# Side-chain swaps in a nanobody against a Salmonella regulator

The target is a protein listed as Regulator, from Salmonella enterica.

Target sequence: MKESYIKIMSFLLKNKENKLAPAQTREIADAAGLSIYQARQHLEYLCAAGLVRKISSGRGRSACWRLIC

Starting nanobody, numbered sequentially rather than by an antibody scheme: QVQLVETGGGLVQAGGSLRLSCATSGFTFSIASNGWYRQAPGKERELVASIFNSGSTIYADSVKGRFTISRDNAKNTISLEMNSLKPDDTAVYYCNIFLEGPRPYTNWGQGTQVTVSS

The predicted pose of the binder on its target:
């Protein structure tokens, strides 16, 4: 598994432990040192794997993400 | 077919230790990444620890320094060594696997109960 996936999982774990709102793709990209495009691709892959949930809150809104619960 | 079976749960006093094991079969173990999750009554399931096929690990802050995840490629098992147990660690513990590929695959065990009394 790529180091970037590990960084994403670690960030989302911290986010949940601090009881923050589901993280936006840009926030995850910044934390993992990725472009927004790379972060989205990684997050979609982790979501397809069932490790991450995508929280799509509406039309025109950025996707948010959290660890599976 | 993929199978995951957790063992090692039970009742233990606070400060005690348990070792959970997850026996796996039906897939190529060496390419899998693994996690332990837990769910207490009335709470969401949460990640406790992961060990990736690279050997890298992550831990929830609540268990760092007390829990150690490991894997044994010869026995196709994932273990969670739990020390200095607290009542807040009481939960059903689930093992999972993640297989990389064009379509990633995950699977879960049925869970094992851990109860920590004060």
């Amino acid at each position: 598994m790529k180091e970037s996936y590990i960084k994403i999982m670690s960030f989302l774990l911290k986010n949940k432990e601090n009881k923050l709102a589901p993280a936006q793709t840009r926030e995850i990209a910044d934390a993992a040192g990725l472009s927004i495009y790379q972060a989205r691709q990684h997050l979609e892959y982790l979501c397809a794997a069932g490790l991450v949930r995508k929280i799509s809150s509406g039309r025109g809104r950025s996707a948010c993400w959290r660890l599976i619960c | 077919q993929v199978q995951l079976v957790e063992t090692g749960g039970g009742l233990v006093q606070a400060g005690g230790s348990l070792r959970l094991s997850c026996a796996t079969s039906g897939f190529t173990f060496s390419i899998a990444s693994n996690g332990w999750y837990r769910q207490a009554p009335g709470k969401e399931r949460e990640l406790v620890a992961s060990i990736f096929n690279s050997g890298s690990t992550i831990y929830a802050d609540s268990v760092k320094g007390r829990f150690t995840i490991s894997r044994d490629n010869a026995k196709n098992t994932i273990s969670l060594e739990m020390n200095s147990l607290k009542p807040d660690d009481t939960a059903v513990y689930y093992c999972n696997i993640f297989l990389e590929g064009p379509r990633p695959y995950t699977n879960w065990g049925q869970g094992t109960q851990v109860t920590v009394s004060s």

All structures here are computed, and every reported effect on binding comes from a calculated assessment of the interface, not from an experiment.

## Round 1: Ser56Arg

Ser56Arg, in the nanobody's CDR2, scores above the starting design. Serine only grazes the target's Ile6, whereas arginine lies against it and forms a salt bridge with the target's Glu3. A long hydrocarbon stem ending in a positive charge probably suits this pairing of nonpolar and acidic neighbours. The variant becomes the parent sequence, the design on which further swaps are made.

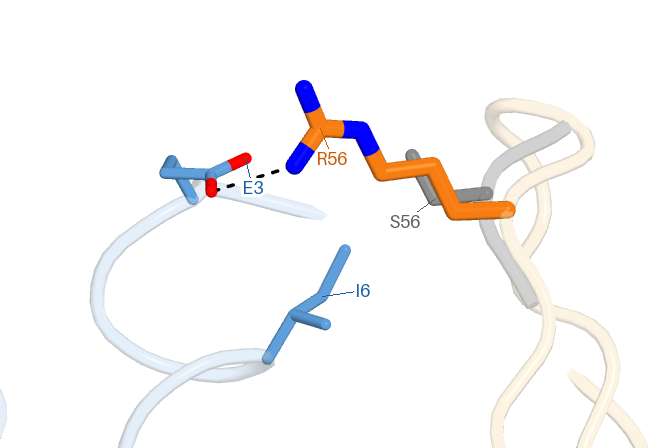
Ser56Arg beside target Glu3 and Ile6, with the old side chain gray, the new one orange and the target's residues blue. In every panel, a dashed line is a polar contact in that particular model; some don't hold up in repeat predictions, and the text doesn't count them.

## Round 2: Ser33Thr, Phe52Leu, Tyr59Trp and Phe98Tyr

Combining Ser33Thr in CDR1, Phe52Leu and Tyr59Trp in CDR2, and Phe98Tyr in CDR3 scores far below the parent sequence. No reliable binding mode emerges. Ser33 and Tyr59 are marginal contacts, but Phe52 normally covers the target's Met1, Ile6 and Met9, and Phe98 its Met1, Tyr45, Ala49 and Leu51. Two largely hydrophobic contacts change at once, so blame cannot be assigned.

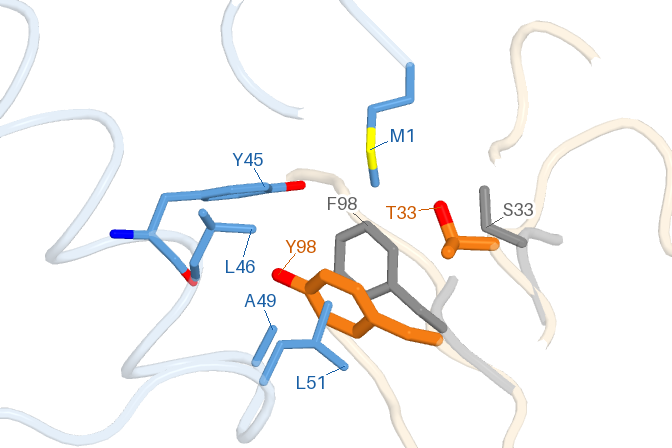
Phe98Tyr and Ser33Thr laid onto the parent's pose, near target Met1, Tyr45, Ala49 and Leu51.

## Round 3: Ser54Arg, Asn96Asp, Phe98Gln and Thr106Leu

With Ser54Arg in CDR2 and Asn96Asp, Phe98Gln and Thr106Leu in CDR3, the design again scores far below the parent sequence. Its placement on the target is uncertain. Glutamine brings a polar amide to a nonpolar patch, and leucine lacks the hydroxyl with which Thr106 bonds to the backbone of target Ala49. Either could matter, as could the two added charges.

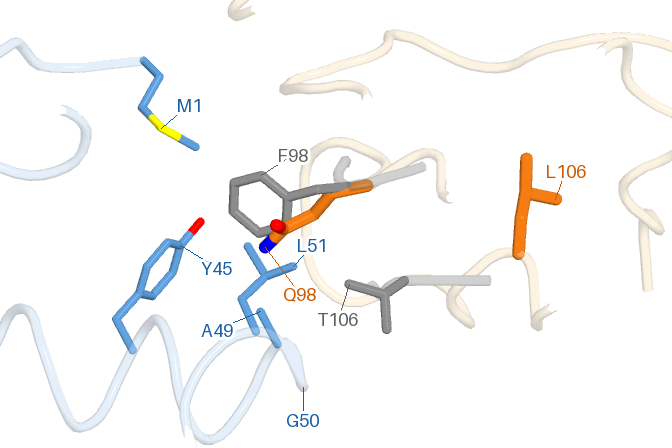
Phe98Gln and Thr106Leu laid onto the parent's pose, near target Tyr45, Ala49 and Leu51.

## Round 4: Phe98Tyr

On its own, the CDR3 swap Phe98Tyr scores far below the parent sequence. The model cannot settle on a complex, although only a hydroxyl has been added. Among the target's Met1, Tyr45, Ala49 and Leu51, that group may lack room or a hydrogen-bond partner. This swap could suffice to explain round 2, though that does not clear its companions.

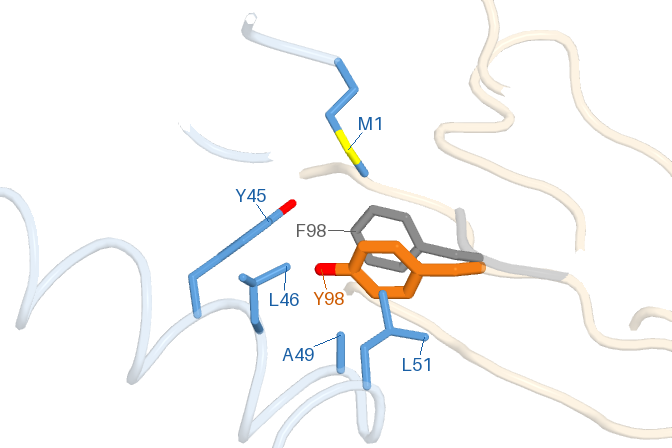
Phe98Tyr laid onto the parent's pose, among target Met1, Tyr45, Leu46, Ala49 and Leu51.

## Round 5: Ile58Gln

Ile58Gln, in CDR2, leaves the design scoring far below the parent sequence. Isoleucine rests on Met9 and Ser10 of a target helix, while the glutamine variant has no dependable pose. The site likely needs isoleucine's nonpolar surface, its compact branched shape, or both.

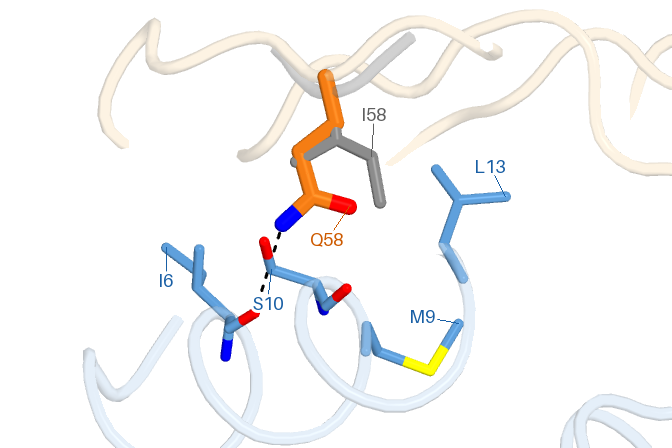
Ile58Gln beside target Ile6, Met9, Ser10 and Leu13.

## Round 6: Phe52Ser, Gly101Pro, Tyr105Trp and Thr106Phe

Phe52Ser in CDR2, joined by Gly101Pro, Tyr105Trp and Thr106Phe in CDR3, scores far below the parent sequence. The nanobody shifts on the target. Ser52 hydrogen-bonds to target Glu3 and still touches Ile6, but gives up Met1 and Met9. Pro101 meets target Tyr5 in place of glycine's backbone bond to Tyr45. Phe106 leans on target Ala49 without threonine's hydrogen bond, and Trp105 makes no lasting contact.

Further away, framework residues Glu44 and Arg45 lose their hold on target Lys16, and Leu47 leaves target Leu67. The contacts gained in the new position evidently do not compensate.

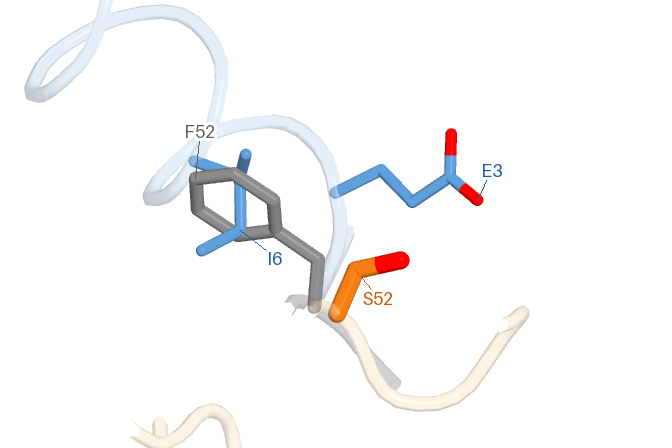
Phe52Ser near target Glu3 and Ile6, with the old binder laid onto the new pose.

## Round 7: Asn53Arg, Arg56Lys, Ile58Phe and Glu100Val

Together, Asn53Arg, Arg56Lys and Ile58Phe in CDR2 and Glu100Val in CDR3 score far below the parent sequence. No trustworthy complex is predicted. In the parent sequence, Asn53 and Glu100 both hydrogen-bond to the backbone of target Met1, which valine's side chain cannot do. A ring at 58 might also crowd the target helix, but these effects cannot be separated.

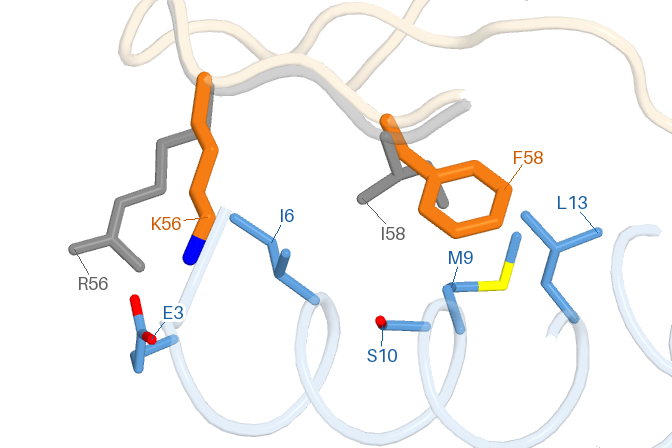
Ile58Phe and Arg56Lys laid onto the parent's pose, near target Glu3, Ile6, Met9 and Ser10.

## Round 8: Phe52Tyr

Phe52Tyr, in CDR2, scores above the parent sequence. The contacts do not explain the gain: tyrosine keeps only Ile6 of the target's Met1, Ile6 and Met9, and shows no new hydrogen bond. The added hydroxyl that is so costly at 98 is welcome here, perhaps because it can face solvent. Tyr52 joins Arg56 in the parent sequence.

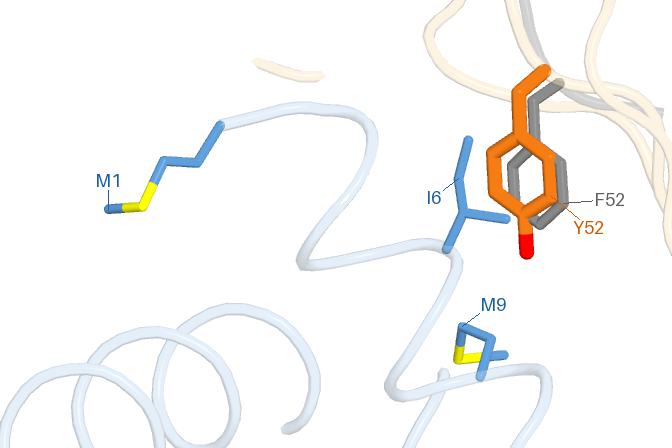
Phe52Tyr beside target Met1, Ile6 and Met9.

## Round 9: Arg56Lys

Tested alone, Arg56Lys in CDR2 scores below the parent sequence. Lysine retains both the salt bridge to target Glu3 and the contact with Ile6, so no missing partner accounts for the drop. Arginine's broad, flat guanidinium group may engage the carboxylate better than a single amine does. Arg56 stays.

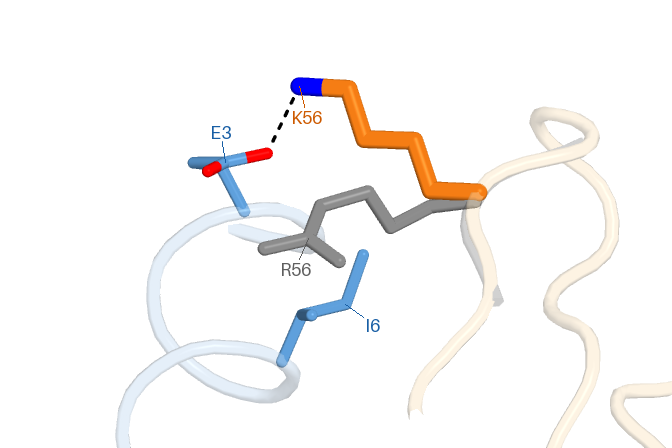
Arg56Lys beside target Glu3 and Ile6.

## Round 10: Tyr52Leu

Tyr52Leu takes the score far below that of the parent sequence. Leucine still meets target Ile6 and, along with the nanobody's Ser33 and Phe98, picks up target Tyr5. Meanwhile Ile58 loses the target's Met9 and Ser10. Since both phenylalanine and tyrosine serve at 52, an aromatic ring may be what keeps CDR2 seated along the helix.

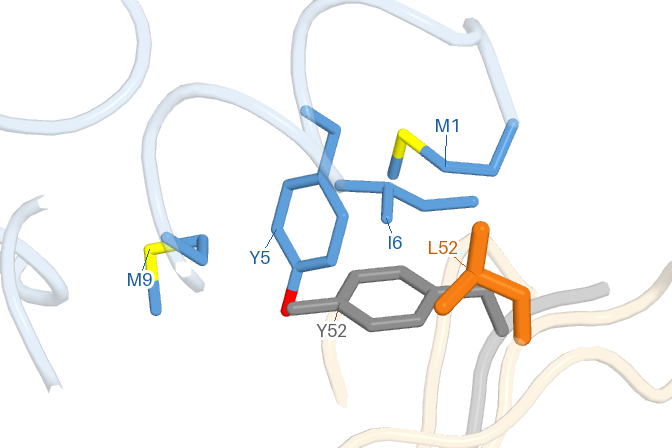
Tyr52Leu beside target Met1, Tyr5, Ile6 and Met9.

## Round 11: Ser54Asp, Arg56Gln, Asn96Arg and Phe98Tyr

A variant carrying Ser54Asp and Arg56Gln in CDR2 with Asn96Arg and Phe98Tyr in CDR3 scores far below the parent sequence. Its docking is unresolved. It includes the tyrosine that is damaging alone, and neutral Gln56 cannot form a salt bridge with target Glu3. Little can therefore be learned about the peripheral positions 54 and 96.

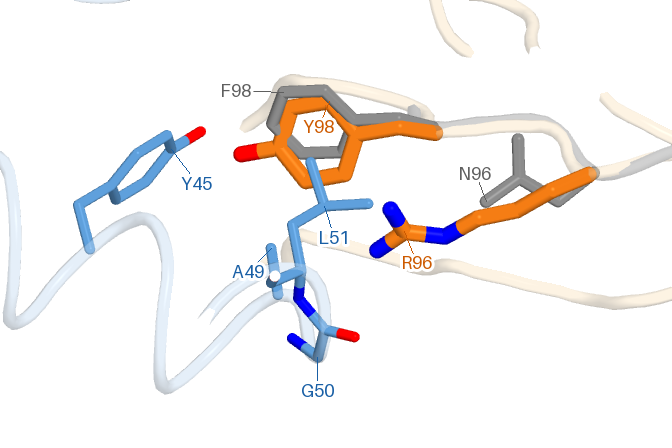
Phe98Tyr and Asn96Arg laid onto the parent's pose, near target Tyr45, Ala49 and Leu51.

## Round 12: Ile58Val, Phe98Leu, Gly101Ser and Pro104Ala

Ile58Val in CDR2 plus Phe98Leu, Gly101Ser and Pro104Ala in CDR3 scores far below the parent sequence. The prediction offers no convincing pose. Three nonpolar side chains shrink, including Pro104, which sits against the target's Tyr45, Ala48 and Ala49. Replacing glycine and proline could also reshape the loop. Individually modest changes may be adding up.

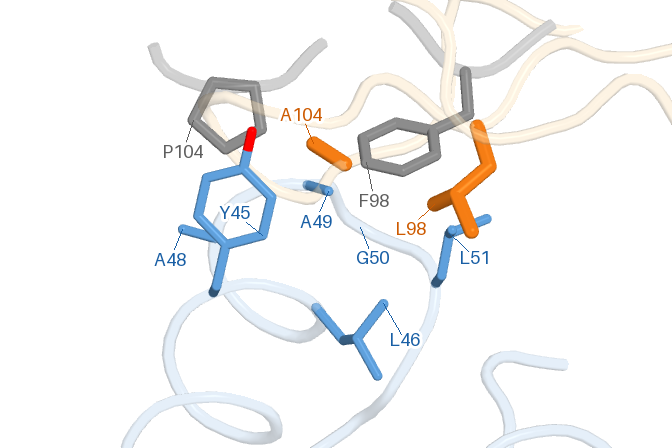
Pro104Ala and Phe98Leu laid onto the parent's pose, near target Tyr45, Ala48, Ala49 and Leu51.

## Round 13: Phe98Met

Phe98Met, in CDR3, scores about level with the parent sequence. Methionine keeps the contacts with the target's Tyr45, Ala49 and Leu51 and also reaches Met1. Read alongside Phe98Tyr, this suggests that the site needs well-fitting nonpolar bulk but not necessarily a ring. With no clear gain, Phe98 is retained.

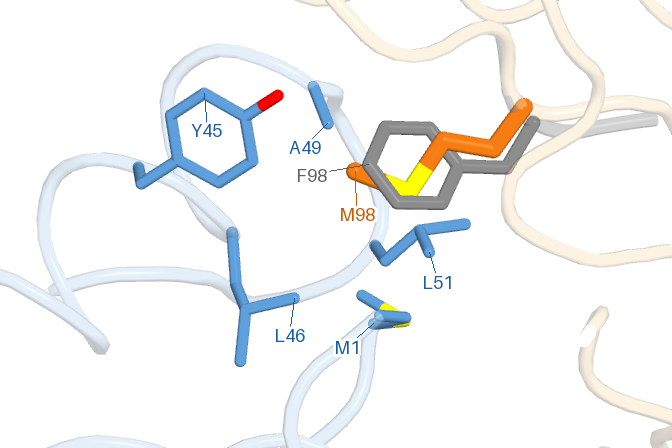
Phe98Met among target Met1, Tyr45, Leu46, Ala49 and Leu51.

## Round 14: Ile58Met

In CDR2, Ile58Met scores far below the parent sequence. Isoleucine here contacts the target's Ile6, Met9 and Ser10, and methionine yields no credible complex. Hydrophobicity alone thus seems insufficient. Methionine and glutamine are both longer, more flexible and unbranched near the backbone, which points to shape as the shared problem.

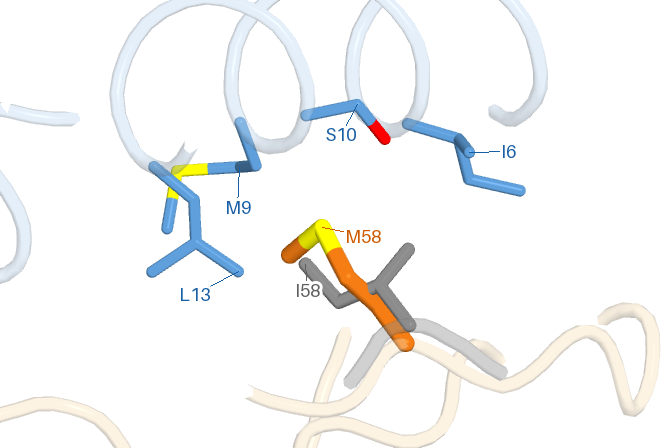
Ile58Met beside target Ile6, Met9, Ser10 and Leu13.

## Round 15: Tyr52Phe, Arg56Asp, Leu99Gln and Gly101Pro

Tyr52Phe and Arg56Asp in CDR2, made with Leu99Gln and Gly101Pro in CDR3, score far below the parent sequence. The binding mode is left undefined. Asp56 would put a negative charge near target Glu3, and Pro101 could disturb the backbone bond to target Tyr45. Both are plausible causes, but neither is tested alone.

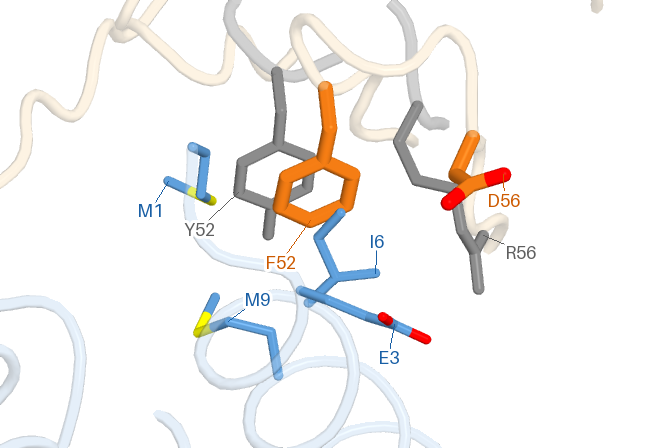
Tyr52Phe and Arg56Asp near target Met1, Glu3, Ile6 and Met9.

## Round 16: Asn53Ser, Ser54Asn, Leu99Gln and Tyr105Thr

The set of Asn53Ser and Ser54Asn in CDR2 with Leu99Gln and Tyr105Thr in CDR3 scores above the parent sequence. Ser53 hydrogen-bonds to the backbone of target Met1, where Asn53 no longer has a stable contact. Asn54 and Thr105 only brush the target, and Gln99, like the leucine before it, has no steady partner.

Elsewhere, Phe98 gains target Leu46, and Thr106 adds a backbone-to-backbone bond with target Ala49. Changes at the rim may let the central residues settle, though no single swap can take the credit. All four are kept.

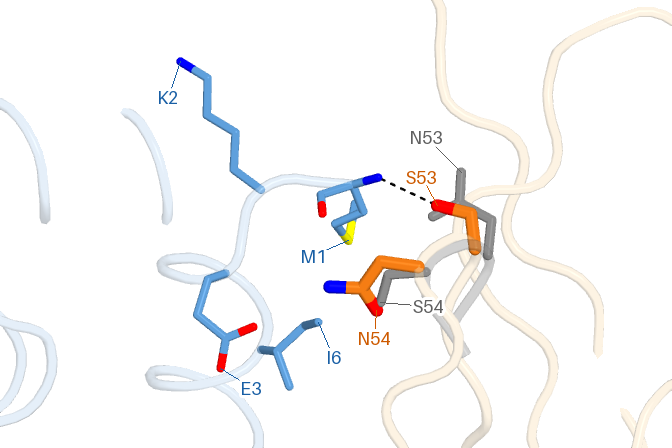
Ser54Asn and Asn53Ser beside target Met1, Lys2, Glu3 and Ile6.

## The resulting design

The best design overall carries Phe52Tyr, Asn53Ser, Ser54Asn, Ser56Arg, Leu99Gln and Tyr105Thr. It scores far above the starting nanobody, and its interface is predicted with confidence.

Final sequence: QVQLVETGGGLVQAGGSLRLSCATSGFTFSIASNGWYRQAPGKERELVASIYSNGRTIYADSVKGRFTISRDNAKNTISLEMNSLKPDDTAVYYCNIFQEGPRPTTNWGQGTQVTVSS

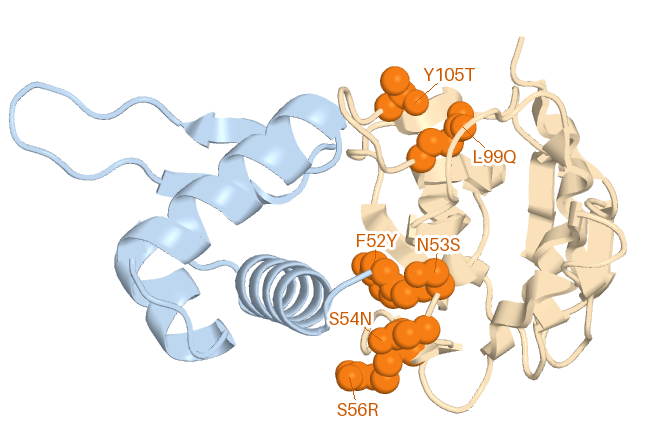
The whole final complex, with the target pale blue, the nanobody pale orange and side chains that differ from the start shown as orange spheres.

## What this target wants from a binder

Along the target's first helix, the predictions favor a CDR2 with arginine at 56 facing Glu3, an aromatic ring at 52 (preferably tyrosine) over Met1 and Ile6, and isoleucine at 58 against Met9 and Ser10. Serine at 53 can bond to the target's Met1 backbone, though its separate contribution is unknown.

At the target patch formed by Tyr45, Leu46, Ala49 and Leu51, they favor phenylalanine or methionine at CDR3 position 98. The nanobody's Gly101 and Thr106 supply hydrogen bonds there and Pro104 adds nonpolar contact, but these three are only ever changed in groups.

The unchanged framework also contributes in the model. Glu44 forms salt bridges with target Lys16 and Arg66, Arg45 bonds to target Lys16 and Cys69, and Leu47 covers target Leu13 and Leu67.

The predictions disfavor tyrosine at 98, leucine at 52, glutamine or methionine at 58 and, less severely, lysine at 56. Every multiple swap that touches 52, 58 or 98 scores far lower, while the one confined to the rim improves predicted binding.